# Substitutions in a minibinder against a bacterial DUF559 domain-containing protein

Target sequence: MTDAEKLLWSKLRNKQILGLQFYRQKPLLNFIVDFYCSSVNLVIECDGSQHYTNEGLEADRVRDEALAQLGLRVLRFDNGQVLREIDGVVQVVYQFIQQESPLY

Starting binder: SMRVIDLADLSPAEVRRFFESNAEILLRYRARGGPRLEIAAEIARAIVEASRDDPELREEVRSFLEQILRDSPDYDEIRRRVLA

All structures and binding outcomes here are computed predictions, not measurements.

1. What does S21A do in the binder's first helix? Result: It is predicted to be damaging. Serine rests against target P27 and hydrogen-bonds to its backbone and to target K26. Alanine lacks the hydroxyl, which may explain why the mutant cannot be placed reliably. The starting design stays.

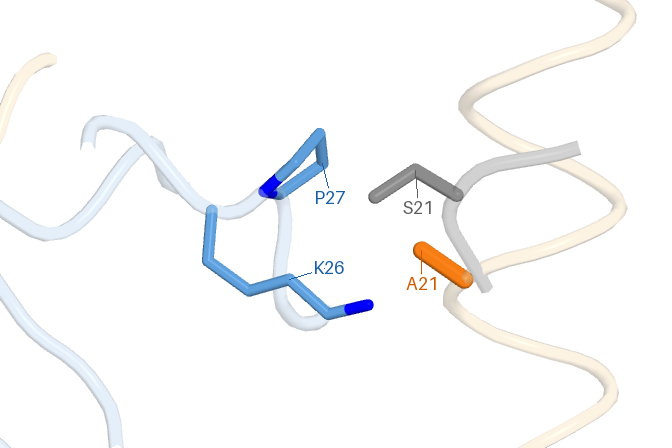
S21A beside target K26 and P27, with the old side chain gray, the new one orange and target residues blue. Dashes in these pictures mark polar contacts in a single prediction; some don't hold up in repeat predictions, and the text doesn't count them.

2. How does E24V fare in the same helix? Result: The predicted effect is negative, and it is dropped. Glutamate forms a salt bridge with target K26 that uncharged valine cannot make. That is the likely cost, although the mutant's placement is uncertain.

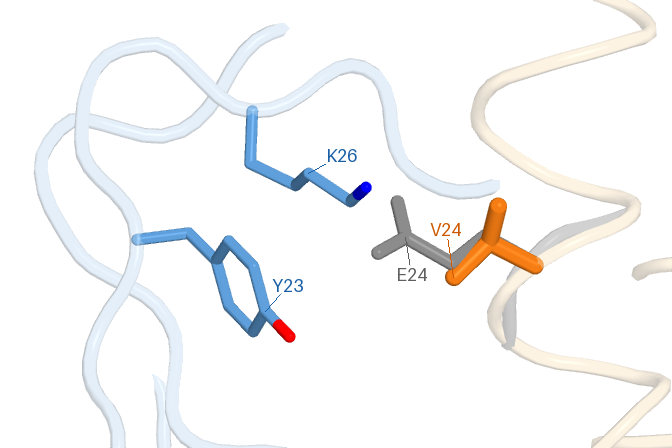
E24V laid onto the earlier design's pose, near target Y23 and K26.

3. What follows from pairing the loop substitutions I5V and G34R? Result: A large predicted gain, and both are carried forward. Valine keeps the backbone hydrogen bond to target N30 and contact with I32, but stops packing against N30 and F31. Position 34 makes no lasting contact before or after. Binder R28, I39 and I43 newly meet target S38, L29 and N30, respectively, suggesting that the helices settle better. Neither substitution can be credited alone.

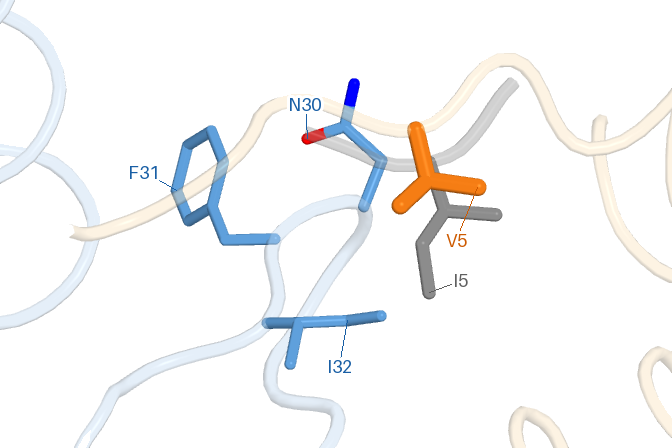
I5V with target N30, F31 and I32.

4. What about R3L in the N-terminal loop with Y29A in the first helix? Result: The pair comes out ahead in the prediction and is kept. Leucine loses arginine's hydrogen bond to target Q25 but retains backbone pairing and packing with I32. Alanine gives up tyrosine's contacts with target Q69 and G71, keeping L70, while binder L7 reaches target N30. These mostly reduced contacts do not explain the gain.

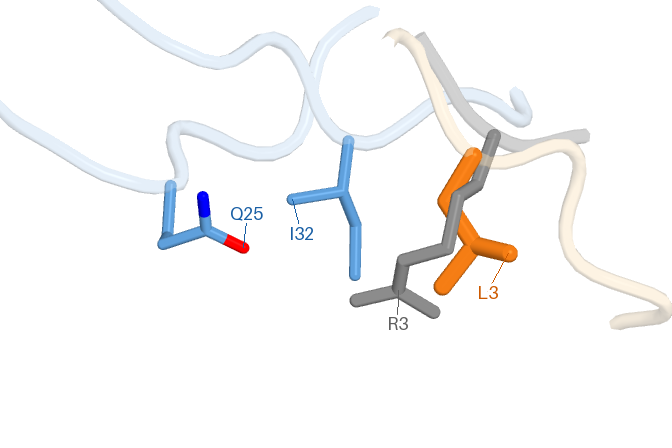
R3L with target Q25 and I32.

5. How does the first helix take N22Y with I25D? Result: A large predicted loss, so neither stays. N22 lies against target L28 and L29 and bonds to the L29 backbone; I25 touches target K26, L28 and Y36. The mutant has no dependable placement. Tyrosine may crowd this largely nonpolar patch, or aspartate may bury a charge there.

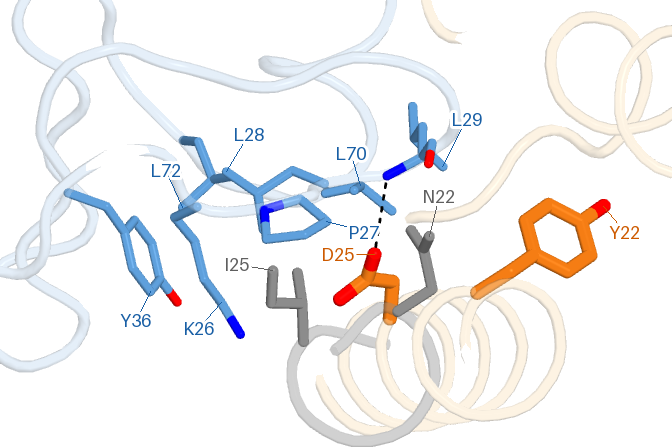
N22Y and I25D near target K26, L28, L29 and Y36.

6. What happens with L3Y and V4E together? Result: They are predicted to be tolerated, leaving the best design so far unchanged. Tyrosine preserves the backbone bond and packing with target I32. Glutamate still leans on target F31 and adds a hydrogen bond to N30, which binder L7 leaves. Binder R34 gains contact with target G71.

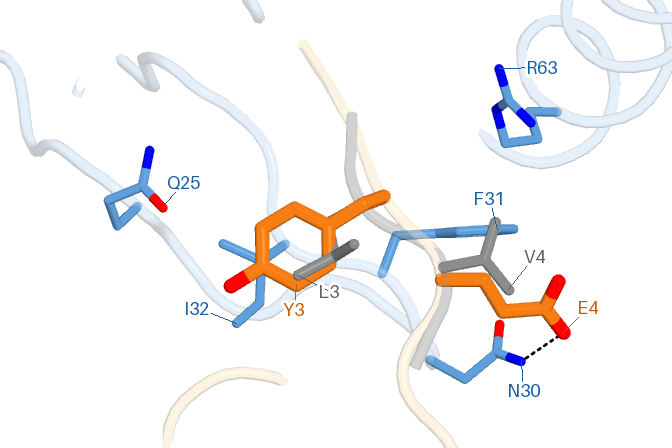
L3Y and V4E near target N30, F31 and I32.

7. What is the effect of M2Q with F18L? Result: The pair is predicted to be severely damaging and is dropped. M2 nestles among target F31, V33, E45 and R63, while F18, in the first helix, covers target P27, N30 and I32. Glutamine's polarity or leucine's smaller surface could weaken this packing, but no reliable complex emerges to distinguish them.

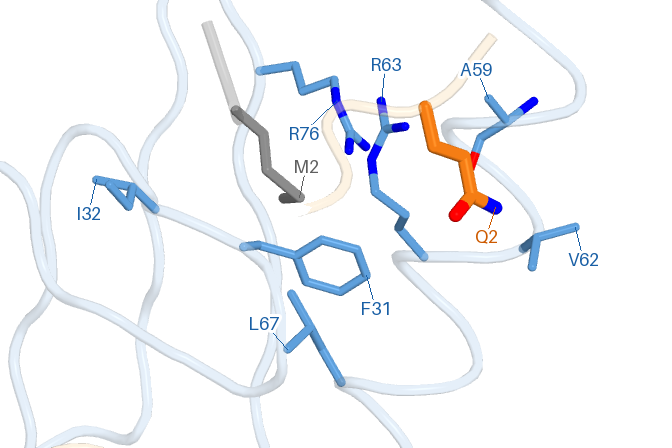
M2Q laid onto the earlier design's pose, near target F31, R63 and L67.

8. How does L3R combine with S21A? Result: The mutant falls far behind in the prediction. Arginine keeps leucine's contacts with target I32. Alanine still touches target P27 but loses the hydrogen bonds to K26 and the P27 backbone, and binder L7 leaves target N30. Given mutant 1, the missing hydroxyl probably contributes.

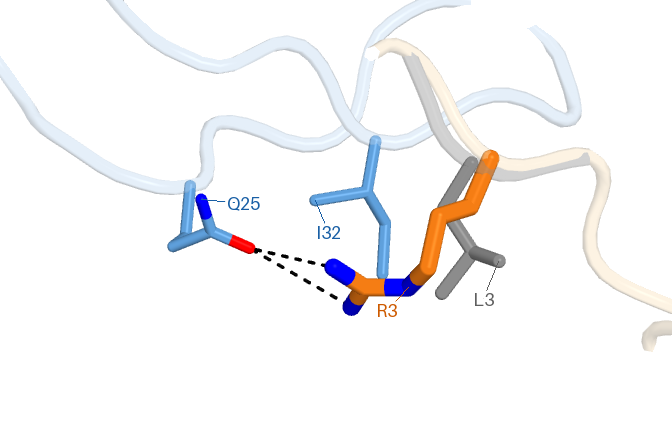
L3R with target Q25 and I32.

9. What does V4E do alone? Result: Little predicted change, so valine stays. Packing against target F31 persists, plausibly through glutamate's methylene groups. The new hydrogen bond to target N30 may be offset by binder L7 losing touch with that residue.

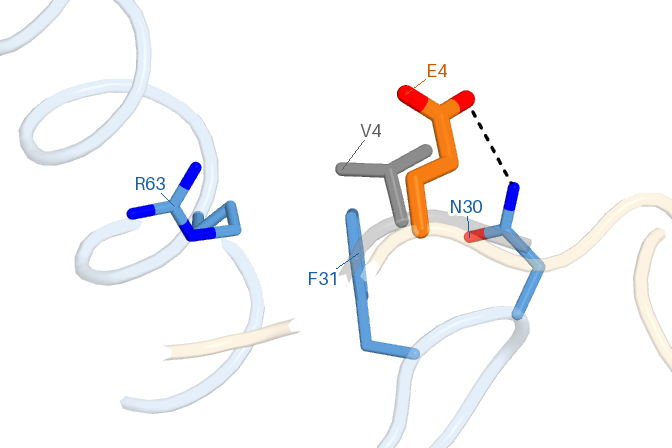
V4E with target N30, F31 and R63.

10. What does R36I do in the second helix? Result: It is predicted to be advantageous and joins the best design so far. Arginine lies against target Q69, whereas isoleucine meets L70, probably a better match for a nonpolar side chain. Binder R34 now bonds to the target Q69 backbone and touches L70 and G71, although binder L7 loses target N30.

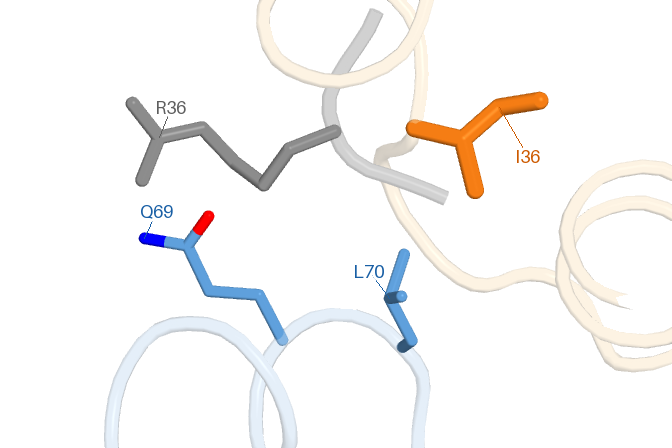
R36I with target Q69 and L70.

11. How does the N-terminal loop respond to S1K with V5T? Result: The predicted effect is strongly negative, and both are discarded. S1 bonds through its backbone to target E5, D34 and C46 and touches D47; V5 pairs with the target N30 backbone and touches I32. The mutant's position is unresolved. Lysine's length or charge may disturb the terminus, or threonine's hydroxyl may suit I32 poorly.

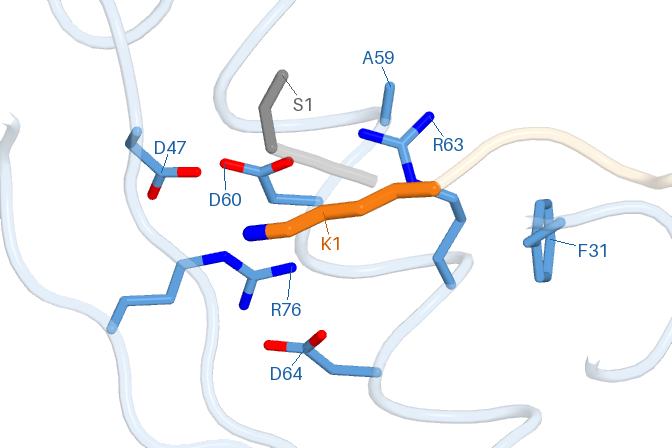
S1K laid onto the earlier design's pose, near target D47, R63 and R76.

12. What about L3R by itself? Result: It comes out level in the prediction, and leucine stays. Either residue pairs with the target I32 backbone and packs there. This points to S21A as the main cost in mutant 8 and Y29A as the benefit in mutant 4, though the backgrounds differ.

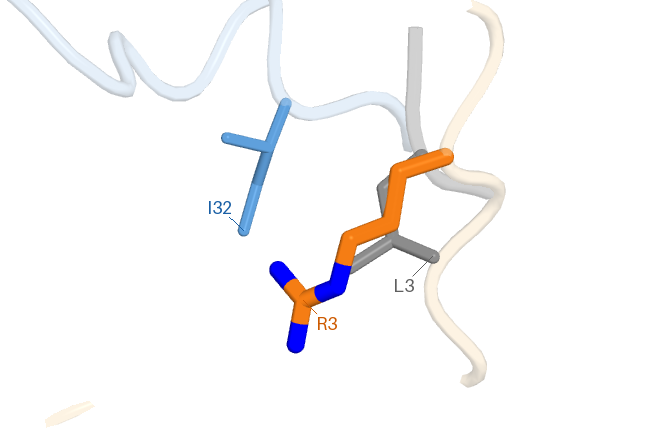
L3R with target I32.

13. What comes of R34L with I39L in the second helix? Result: No clear predicted change, so neither is adopted. L39 touches target L29, Q69 and L70 as isoleucine does. L34 keeps only target L70, forfeiting arginine's bonds to the A68 and Q69 backbones. Binder L26 leaves target L70, but binder I25 reaches it and binder R32 bonds to the target G71 backbone, perhaps compensating.

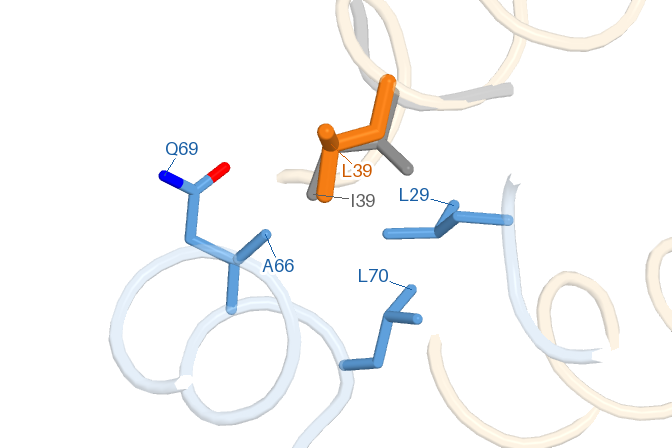
I39L with target L29, A66, Q69 and L70.

14. How do S1G and I25V fare? Result: They are predicted to be tolerated, and the design stays as it is. Glycine retains the backbone bonds to target E5, D34 and C46 while losing D47. Valine keeps target L28 but not K26 or Y36. Backbone bonding and a nonpolar contact with L28 may suffice at these positions.

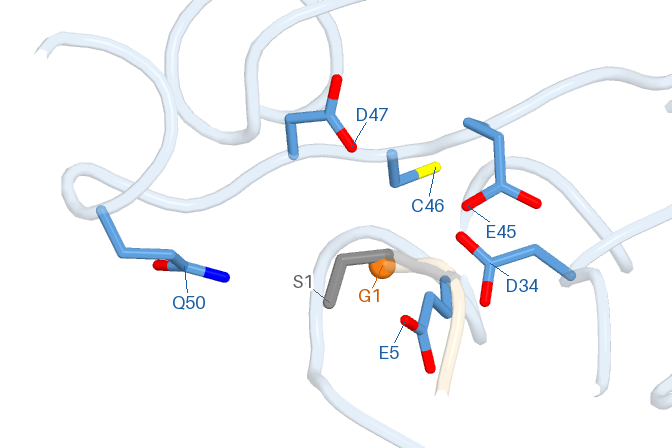
S1G near target E5, D34, C46 and D47.

15. What does V4E do with I36 now in the binder? Result: The predicted effect is again neutral, and valine stays. Glutamate keeps target F31 and bonds to N30. Binder R32 gains contacts along target A68 to L70, possibly balancing packing lost by binder L3, I25 and L26.

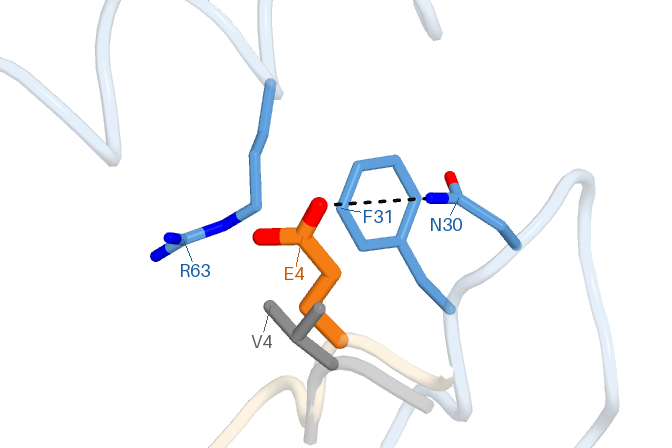
V4E beside target N30, F31 and R63.

16. What happens when M2L accompanies I25A? Result: A large predicted loss rules the pair out. Leucine touches target H51 and R63 but loses F31, V33 and E45, including the backbone bond to E45. Alanine only grazes target L28, and binder R32 and R34 lose hydrogen bonds. Either site may be poorly filled; their contributions are not separated.

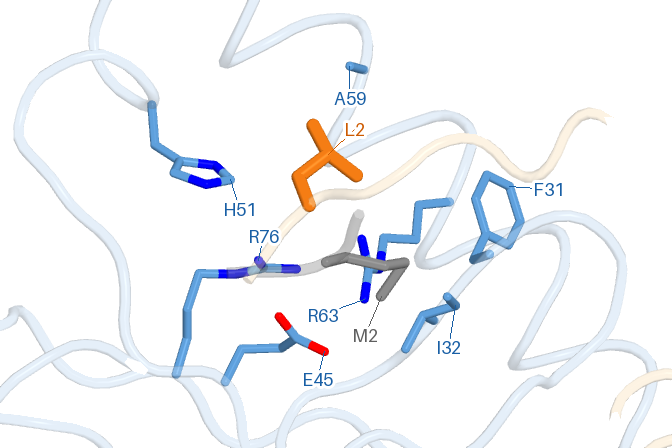
M2L near target F31, E45, H51 and R63.

17. How does S1N with I36Y compare? Result: It roughly ties the best design so far in the prediction and is not kept. Asparagine retains backbone bonds to target D34 and C46, exchanges E5 for E45, and bonds to the G48 backbone. Tyrosine still covers target L70, suggesting that a ring also serves there.

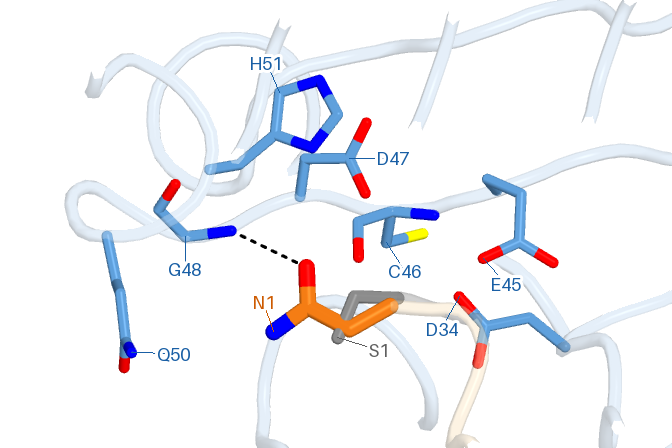
S1N near target D34, E45, C46 and G48.

The best design overall carries R3L, I5V, Y29A, G34R and R36I, and comes out far ahead of the start in the prediction, with a confidently modelled interface.

Final binder: SMLVVDLADLSPAEVRRFFESNAEILLRARARGRPILEIAAEIARAIVEASRDDPELREEVRSFLEQILRDSPDYDEIRRRVLA

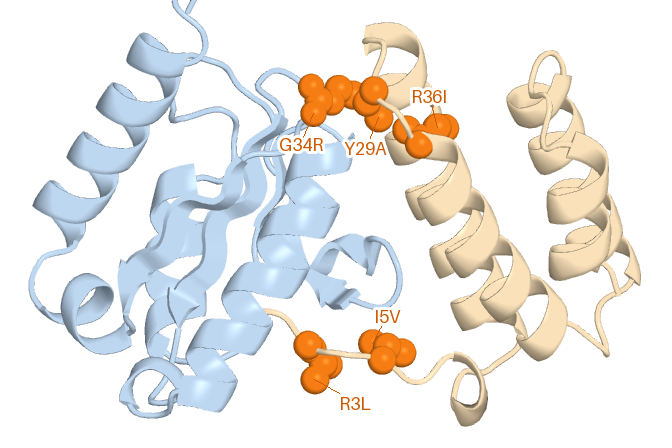
The whole final complex, with the target pale blue, the binder pale orange and side chains that differ from the start as orange spheres.

The predictions favor a binder whose N-terminal backbone pairs with target C46, I32 and N30, with methionine at position 2 against target F31, V33, E45 and R63, and valine at position 5. Nearby side chains are freer: position 1 accepts serine, glycine or asparagine, position 3 leucine, arginine or tyrosine, and position 4 valine or glutamate.

In the binder's first helix, they favor the S21 hydroxyl at the target P27 backbone and an acidic E24 opposite target K26. F18, N22 and isoleucine or valine at position 25 also appear worth keeping, though tested only in pairs. Around target L70 and L29, the favored design offers a small A29 and nonpolar side chains at positions 36 and 39.

The predictions argue against S21A, E24V and a return to arginine at position 36. They also disfavor N22Y with I25D, M2Q with F18L, S1K with V5T, and M2L with I25A, without showing which partner does the damage.